Client: The target is a ROK family protein from Nocardia, possibly a single domain of it: MTVLALEIGAAGFAASRVAAGIGTRDIRRIPVPADGVWDACRDLLLDVAGDDEITAVGIACPSPIDRSGGVVAPAGITQWHGGFGIVAAVRRLFPVAIVRMASDGLCLTLAE

The starting binder is an antibody Fv: VH: EVQLQQSGTVLARPGTSVKMSCKASGYDLKKYYIHWVKQRPGQGLEWIGSIFTTRSIINYKQKFKGKAKLTAVTSASTAYMEVNSLTNEDSAVYYCTRENFELGFDYWGQGTLVTVSA VL: DIQMTQTTSSLSASLGDRVTIGCRASQDIYKFLNWYQQKPDGAVRLLIYYANRLASGVPSRFSGSGSGTHFSLTISNLEQEDIGTYFCHQDLGLPLTFGSGTKLEIK

Here is the predicted structure of the unmutated complex.
């Protein structure tokens, strides 16, 4: 049973496994690529997930367009102007997982 | 140029299986989902399932679980669908199509006609 | 499952007409709605994605609109090559589902 955290920001993507009750993480970061932005984010998530069954994914993004629909348009990601359905995209990767936009709870950069 | 080339027409007897292919060219098969869509004569489009070869992520519409089997050979840039226990209800055109989420199904194969008759 | 409804099964229109094809979702799908054209020979192509974005190589006389549960495809200045069947498609959630299609014929 593994939970993932994904943080989306102007400098790029950060992802980690979140161990229940422990808080130990190995945070992996990538910059926003010139093209294939979702491809890079997807590969990051799959790489962090490894062979584990993912039961939940928390997503933090500072500027969502529509939090209830899981649509984001972060300022630093020009390919996602007009909105990108990050929650729906992540559900496609992990269909049995609960996927939610975090309001204040899952911030990977707080540990830095 | 992105292309999905599907295998040719199949004439099959009831109770047998058919395995059809979808060869991808012009892009890396590992970067996109391949979806399979059924269309019976004079009918609309029905989603069967999808495969994403990275980590073998496979999804089926419930009615096709156990009926259809999706596979791929990445080194050959080819996705496959096998349909077992054929009946007349399986007579259809089967399309493969690709998805990079948020762009819809942006490229379609030409379809494979399967006709099941005694 | 998310049901997609196209209540009009066929339309007949004249060259140069403006045609609107409707599509409804059984629940809020935001803008996760695509439109496809199937030509009489069976070839399928993407026309519109994300409700209102024109796919590459598609003429600007095609446009999409709507969000939530109500969507439409508009073809302005209808041309002979527009003969075919038009399907809406939701890609918000599994299973992915299509409308039943609207067949467009030219008088």

How does it sit?

Consultant: All structures here are computed, and every verdict on binding is a prediction from a modelled interface, not a measurement. H: and L: mark the heavy and light chains, each numbered sequentially; target residues have no prefix.

The Fv gathers around R92. H:E99 forms a salt bridge with it, H:Y33 and H:F101 lie against it, and the backbone of L:D91 hydrogen-bonds to it. H:F52, H:T54 and H:R55 in CDR-H2 cover L46, while H:E102 meets F84 and L:F32 rests on G85 and A88.

Client: What does H:E99D/H:F101V/H:E102A do?

Consultant: The modelled interface deteriorates. These shorter CDR-H3 side chains replace ones that reached R92 and F84, and no reliable pose emerges. Lost reach is a plausible cause.

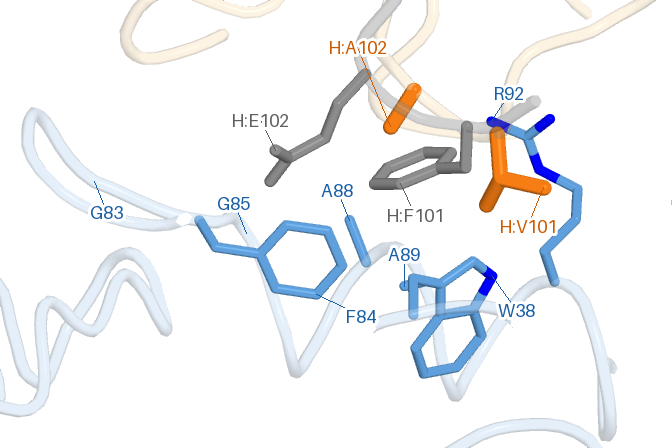
H:F101V/H:E102A on the earlier pose near F84 and R92, with old side chains gray, new ones orange and target residues blue. Dashes in these pictures mark polar contacts in a single prediction; the text counts only contacts that most of the models share.

Client: And H:K31W/H:F52L/H:T54I?

Consultant: It is a poorer predicted binder. The backbone of H:K31 bonded to R42, and the other two residues touched L46. The new design cannot be placed with confidence, so the cause is unclear.

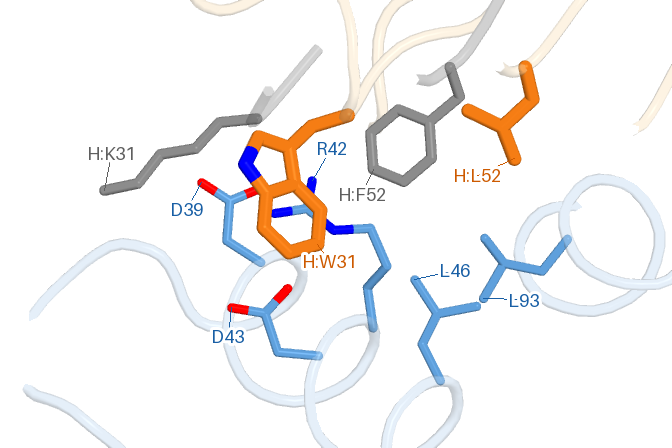
H:K31W/H:F52L beside R42, L46 and L93.

Client: What about H:F52D/L:Y30K?

Consultant: The pair is computed to be unfavorable. Charges replace rings that lay on L46 and G69, and the pose becomes uncertain. Aspartate probably suits a leucine surface badly, though either edit could be responsible.

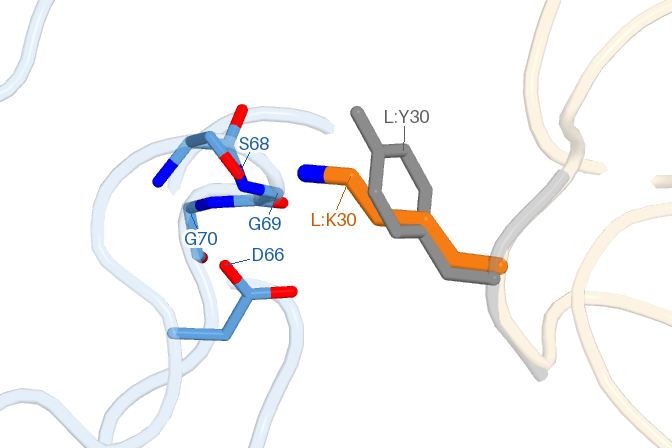
L:Y30K on the earlier pose near D66 and G69.

Client: H:R55S alone?

Consultant: The modelled interface deteriorates, with no dependable pose. Arginine lay along L46 and hydrogen-bonded to the G50 backbone; serine is presumably too short to do both.

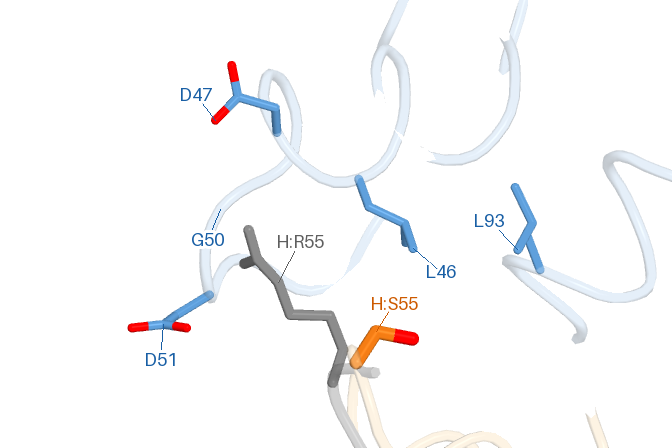
H:R55S near L46 and G50.

Client: How does H:K31L/H:F101E/L:F32H fare?

Consultant: It is a better predicted binder and replaces the start as the working design. The pose shifts. H:L31 keeps the bond to R42, which uses its backbone. H:E101 leaves R92 for G36 and D39, despite sharing the latter's charge. L:H32 touches F84 and hydrogen-bonds to the backbones of G83 and G85, which a phenyl ring cannot do.

Elsewhere, L:Y30 moves from G69 to V71 and bonds to D66, while H:N59 bonds to the R92 backbone. No edit can take sole credit.

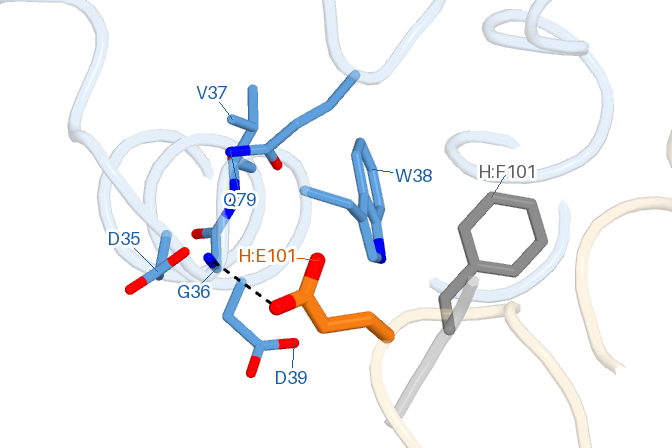
H:F101E near G36, W38 and D39, with the old binder laid onto the new pose.

Client: From there, H:E101F/H:E102D/L:H32F?

Consultant: The modelled interface deteriorates sharply, leaving no trustworthy pose. Both phenylalanines return, removing the histidine's hydrogen-bonding ability. Aspartate also shortens H:E102, which touched W38 and A89 and formed a salt bridge with R92.

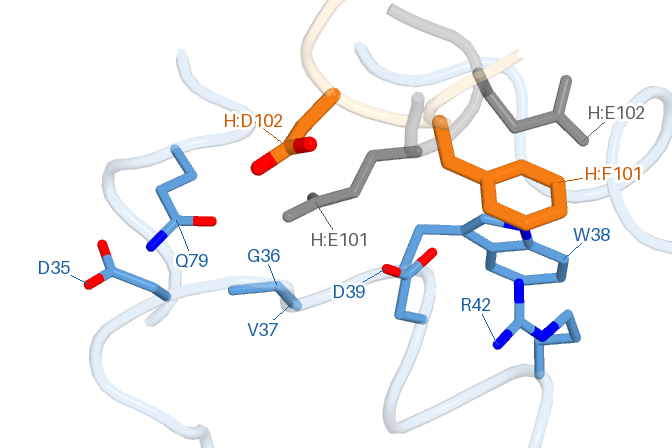
H:E101F/H:E102D on the earlier pose near W38, D39 and R42.

Client: What happens with H:F52Y/H:I57P/H:E99I?

Consultant: That design is a far poorer predicted binder, and its placement is unresolved. H:F52 lay against R42 and L46, and H:I57 against L93 and P95. Proline may distort CDR-H2, and isoleucine cannot replace the salt bridge from H:E99 to R92.

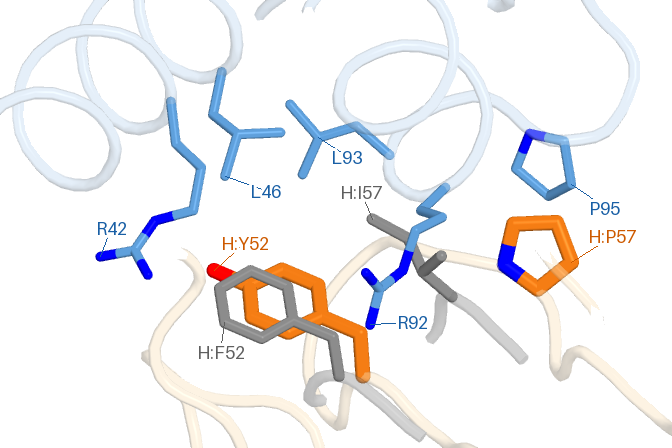
H:F52Y/H:I57P on the earlier pose near L46, L93 and P95.

Client: And H:F52L/L:H32F/L:L92V?

Consultant: It is computed to be strongly unfavorable, without a convincing pose. It gives up the ring against R42 and L46 and the histidine that bonded to G83 and G85. L:L92 only grazed V71, G85 and A88, so the other edits seem likelier causes.

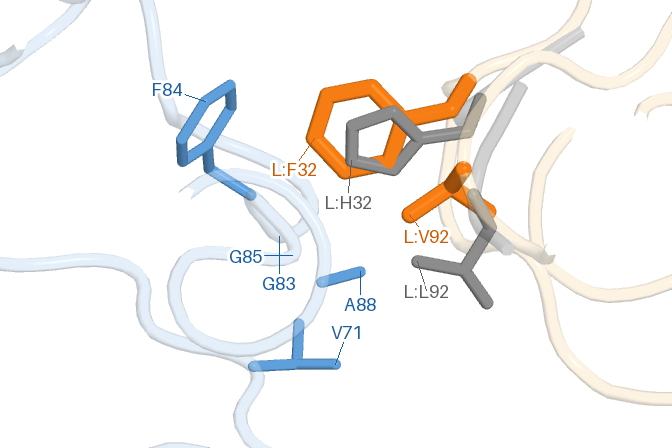
L:H32F/L:L92V on the earlier pose near V71, G83 and G85.

Client: What does L:Y30G do by itself?

Consultant: The modelled interface deteriorates greatly, and no firm pose remains. The tyrosine covered I65 and V71 and hydrogen-bonded to D66. Glycine has no side chain to offer and may also loosen CDR-L1.

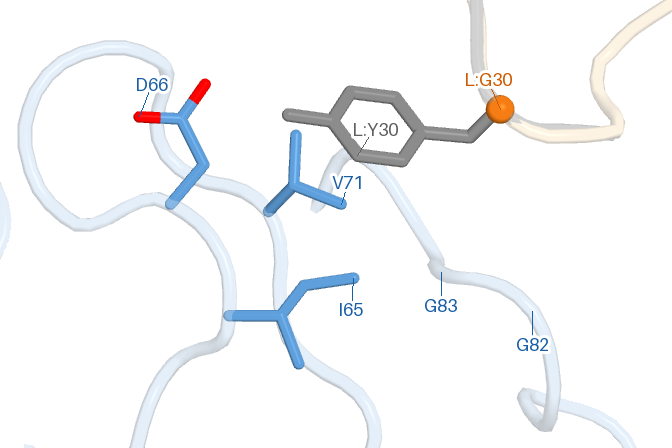
L:Y30G on the earlier pose near I65, D66 and V71.

Client: And L:L96F by itself?

Consultant: The modelled interface improves greatly, and the edit joins the working design. Leucine in this CDR-L3 position scarcely reached R92, whereas phenylalanine sits against it. An aromatic face suits arginine's flat, positive end, so a cation–π interaction is a reasonable inference. L:Y30 also gains contact with G83.

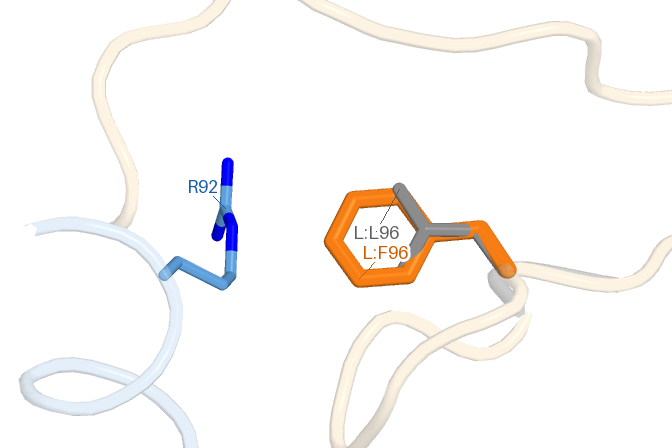
L:L96F beside R92.

Client: What about H:I57M/L:H32F/L:R53K?

Consultant: This is a much poorer predicted binder. The original residues met L93 and P95, bonded to the G83 and G85 backbones, and bonded to the Q79 backbone, respectively. Although the replacements look mild, there is no reliable pose to show which matters.

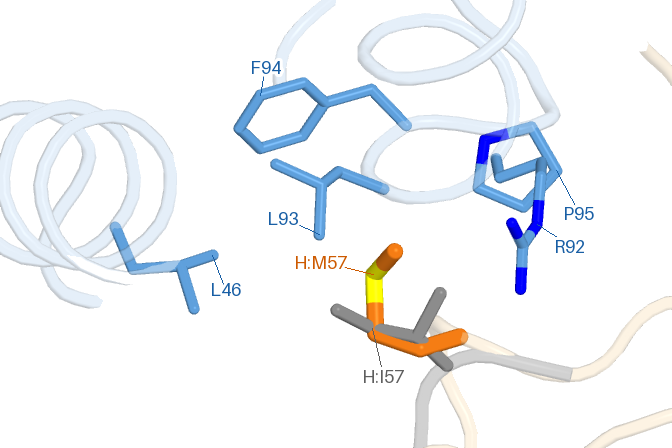
H:I57M on the earlier pose near L93, F94 and P95.

Client: How about H:F52L/H:E101F?

Consultant: The pair is computed to be highly unfavorable. H:L52 loses R42 and L46 and merely brushes R92 and L93. H:F101 touches W38, as the glutamate did, plus R42, R92 and L93. However, the H:L31 bond to R42 and the H:N59 bond to R92 disappear, and the wider packing apparently fails to compensate.

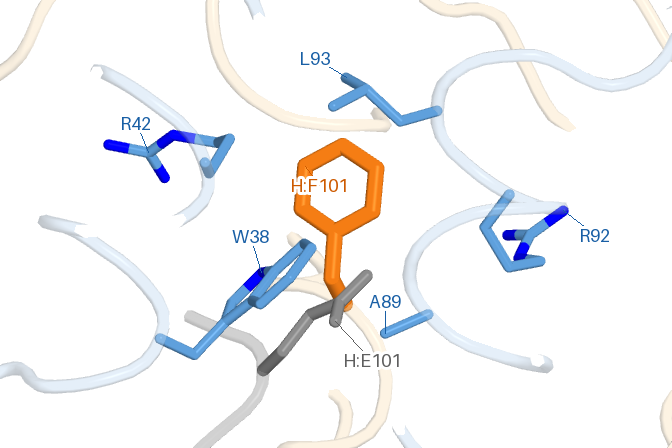
H:E101F among W38, R42, R92 and L93.

Client: And H:E101F/L:R53Q/L:F96M?

Consultant: The modelled interface deteriorates. H:F101 makes the same wider contacts, but L:Q53 trades the bond to Q79 for a glancing touch on H81, and L:M96 hardly meets R92. Losing that ring may contribute, though it is not isolated here.

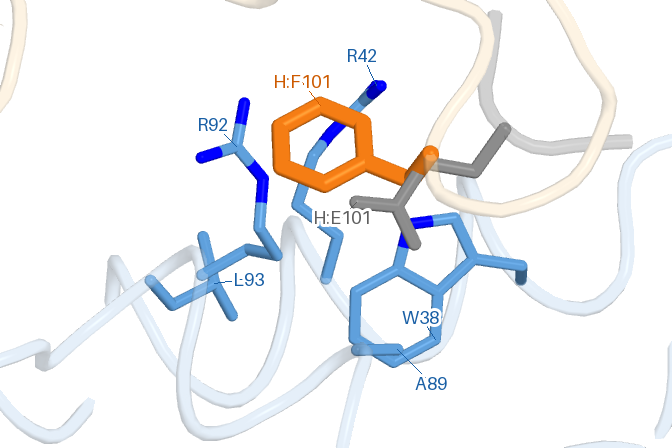
H:E101F with W38, R42, A89 and R92.

Client: What does L:F96Y give?

Consultant: It gives a far poorer predicted binder. Tyrosine hydrogen-bonds to R92 where phenylalanine packed against it. The H:N59 bond to R92 and the L:Y30 contact with G83 go, although other contacts appear. With leucine also faring worse, I infer that close packing on R92 matters more here than a hydrogen bond.

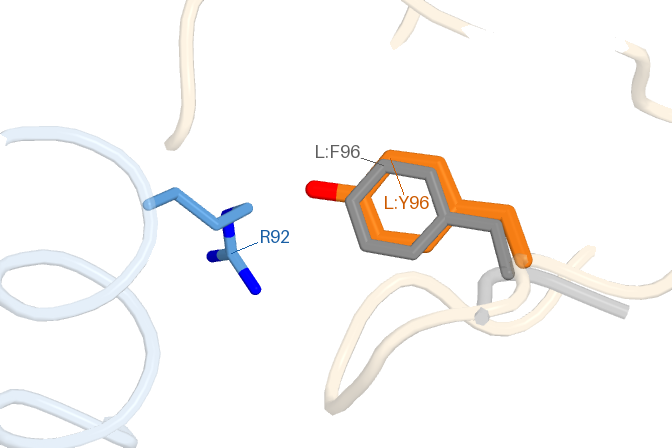
L:F96Y beside R92.

Client: How does H:I58V/L:Y50I/L:L94R do?

Consultant: The modelled interface deteriorates markedly. H:V58 loses a faint touch on P95. L:I50 rests on G83 but lacks tyrosine's bonds to the H81 and G83 backbones. L:R94 puts a positive charge beside R92, where leucine packed, so repulsion probably contributes.

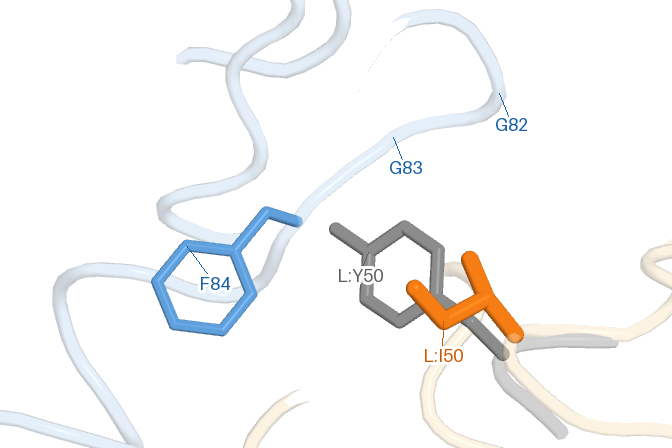
L:Y50I near G82, G83 and F84, with the old binder laid onto the new pose.

Client: What about H:T53L/H:T54V?

Consultant: The pair is computed to be favorable and enters the working design. Neither threonine was in steady contact with the target. H:L53 still is not, but H:V54 meets L46, a natural partner for a nonpolar side chain.

The pose shifts too: H:F52 moves from R42 to L93, H:Y32 reaches R42 and H:R55 reaches F94, while H:I57 leaves L93 and H:N59 loses its bond to R92. The valine contact may help, but an indirect effect of H:L53 remains possible.

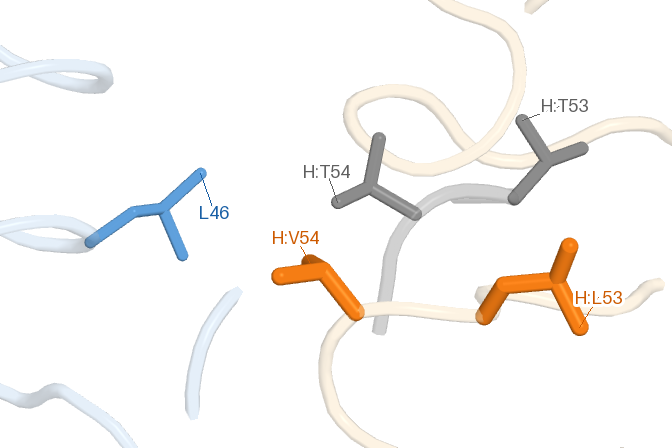
H:T53L/H:T54V near L46.

Client: And H:Y33Q/H:R55H/H:E101M?

Consultant: The result is a much poorer predicted binder, in a shifted pose. H:Q33 hydrogen-bonds to R92 but loses the ring's packing. H:H55 keeps L46 and G50 but gives up F94 and the D52 backbone. H:E101 had come to form a salt bridge with R42, bond to W38 and touch A89, R92 and L93; methionine retains only packing against W38.

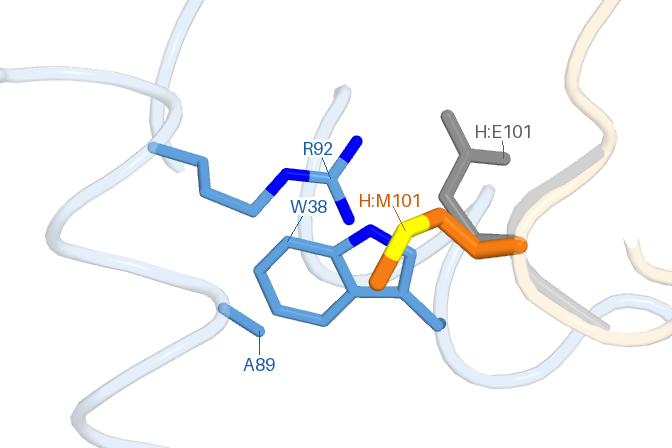
H:E101M near W38, A89 and R92, with the old binder laid onto the new pose.

Client: Which design is best overall?

Consultant: The working design carrying H:K31L/H:T53L/H:T54V/H:F101E/L:F32H/L:L96F. It is a far better predicted binder than the start, with a confidently modelled interface: VH: EVQLQQSGTVLARPGTSVKMSCKASGYDLKLYYIHWVKQRPGQGLEWIGSIFLVRSIINYKQKFKGKAKLTAVTSASTAYMEVNSLTNEDSAVYYCTRENEELGFDYWGQGTLVTVSA VL: DIQMTQTTSSLSASLGDRVTIGCRASQDIYKHLNWYQQKPDGAVRLLIYYANRLASGVPSRFSGSGSGTHFSLTISNLEQEDIGTYFCHQDLGLPFTFGSGTKLEIK

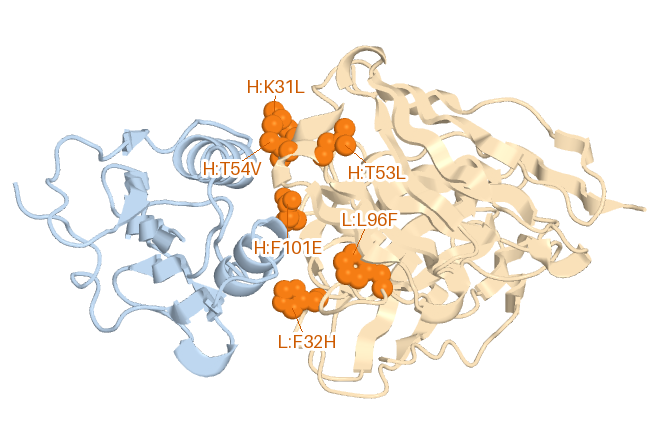
The whole final complex, with the target pale blue, the binder pale orange and side chains that differ from the start as orange spheres.

Client: So what does this target want from a binder?

Consultant: The predictions favor surrounding R92 with an acid at H:99 and rings at H:33 and L:96. Phenylalanine at L:96 has the clearest support, beating both leucine and tyrosine in single edits. Over L46 and L93 to P95, they favor nonpolar side chains such as H:F52, H:V54 and H:I57, with a long arginine at H:55 reaching the backbone around G50.

They also favor glutamate at H:101, between W38 and R42, and hydrogen-bond donors facing the backbone from H81 to G85, as L:R53 provides in the final pose and L:H32 and L:Y50 do in earlier ones. Apart from L:96 and H:55, these preferences rest on combined edits and are less certain.

The predictions argue against cutting H:R55 down to serine or L:Y30 to glycine, even though that tyrosine is not among the final pose's main contacts. More tentatively, they discourage replacing H:F52, restoring phenylalanine at H:101 or L:32, and placing a positive charge next to R92.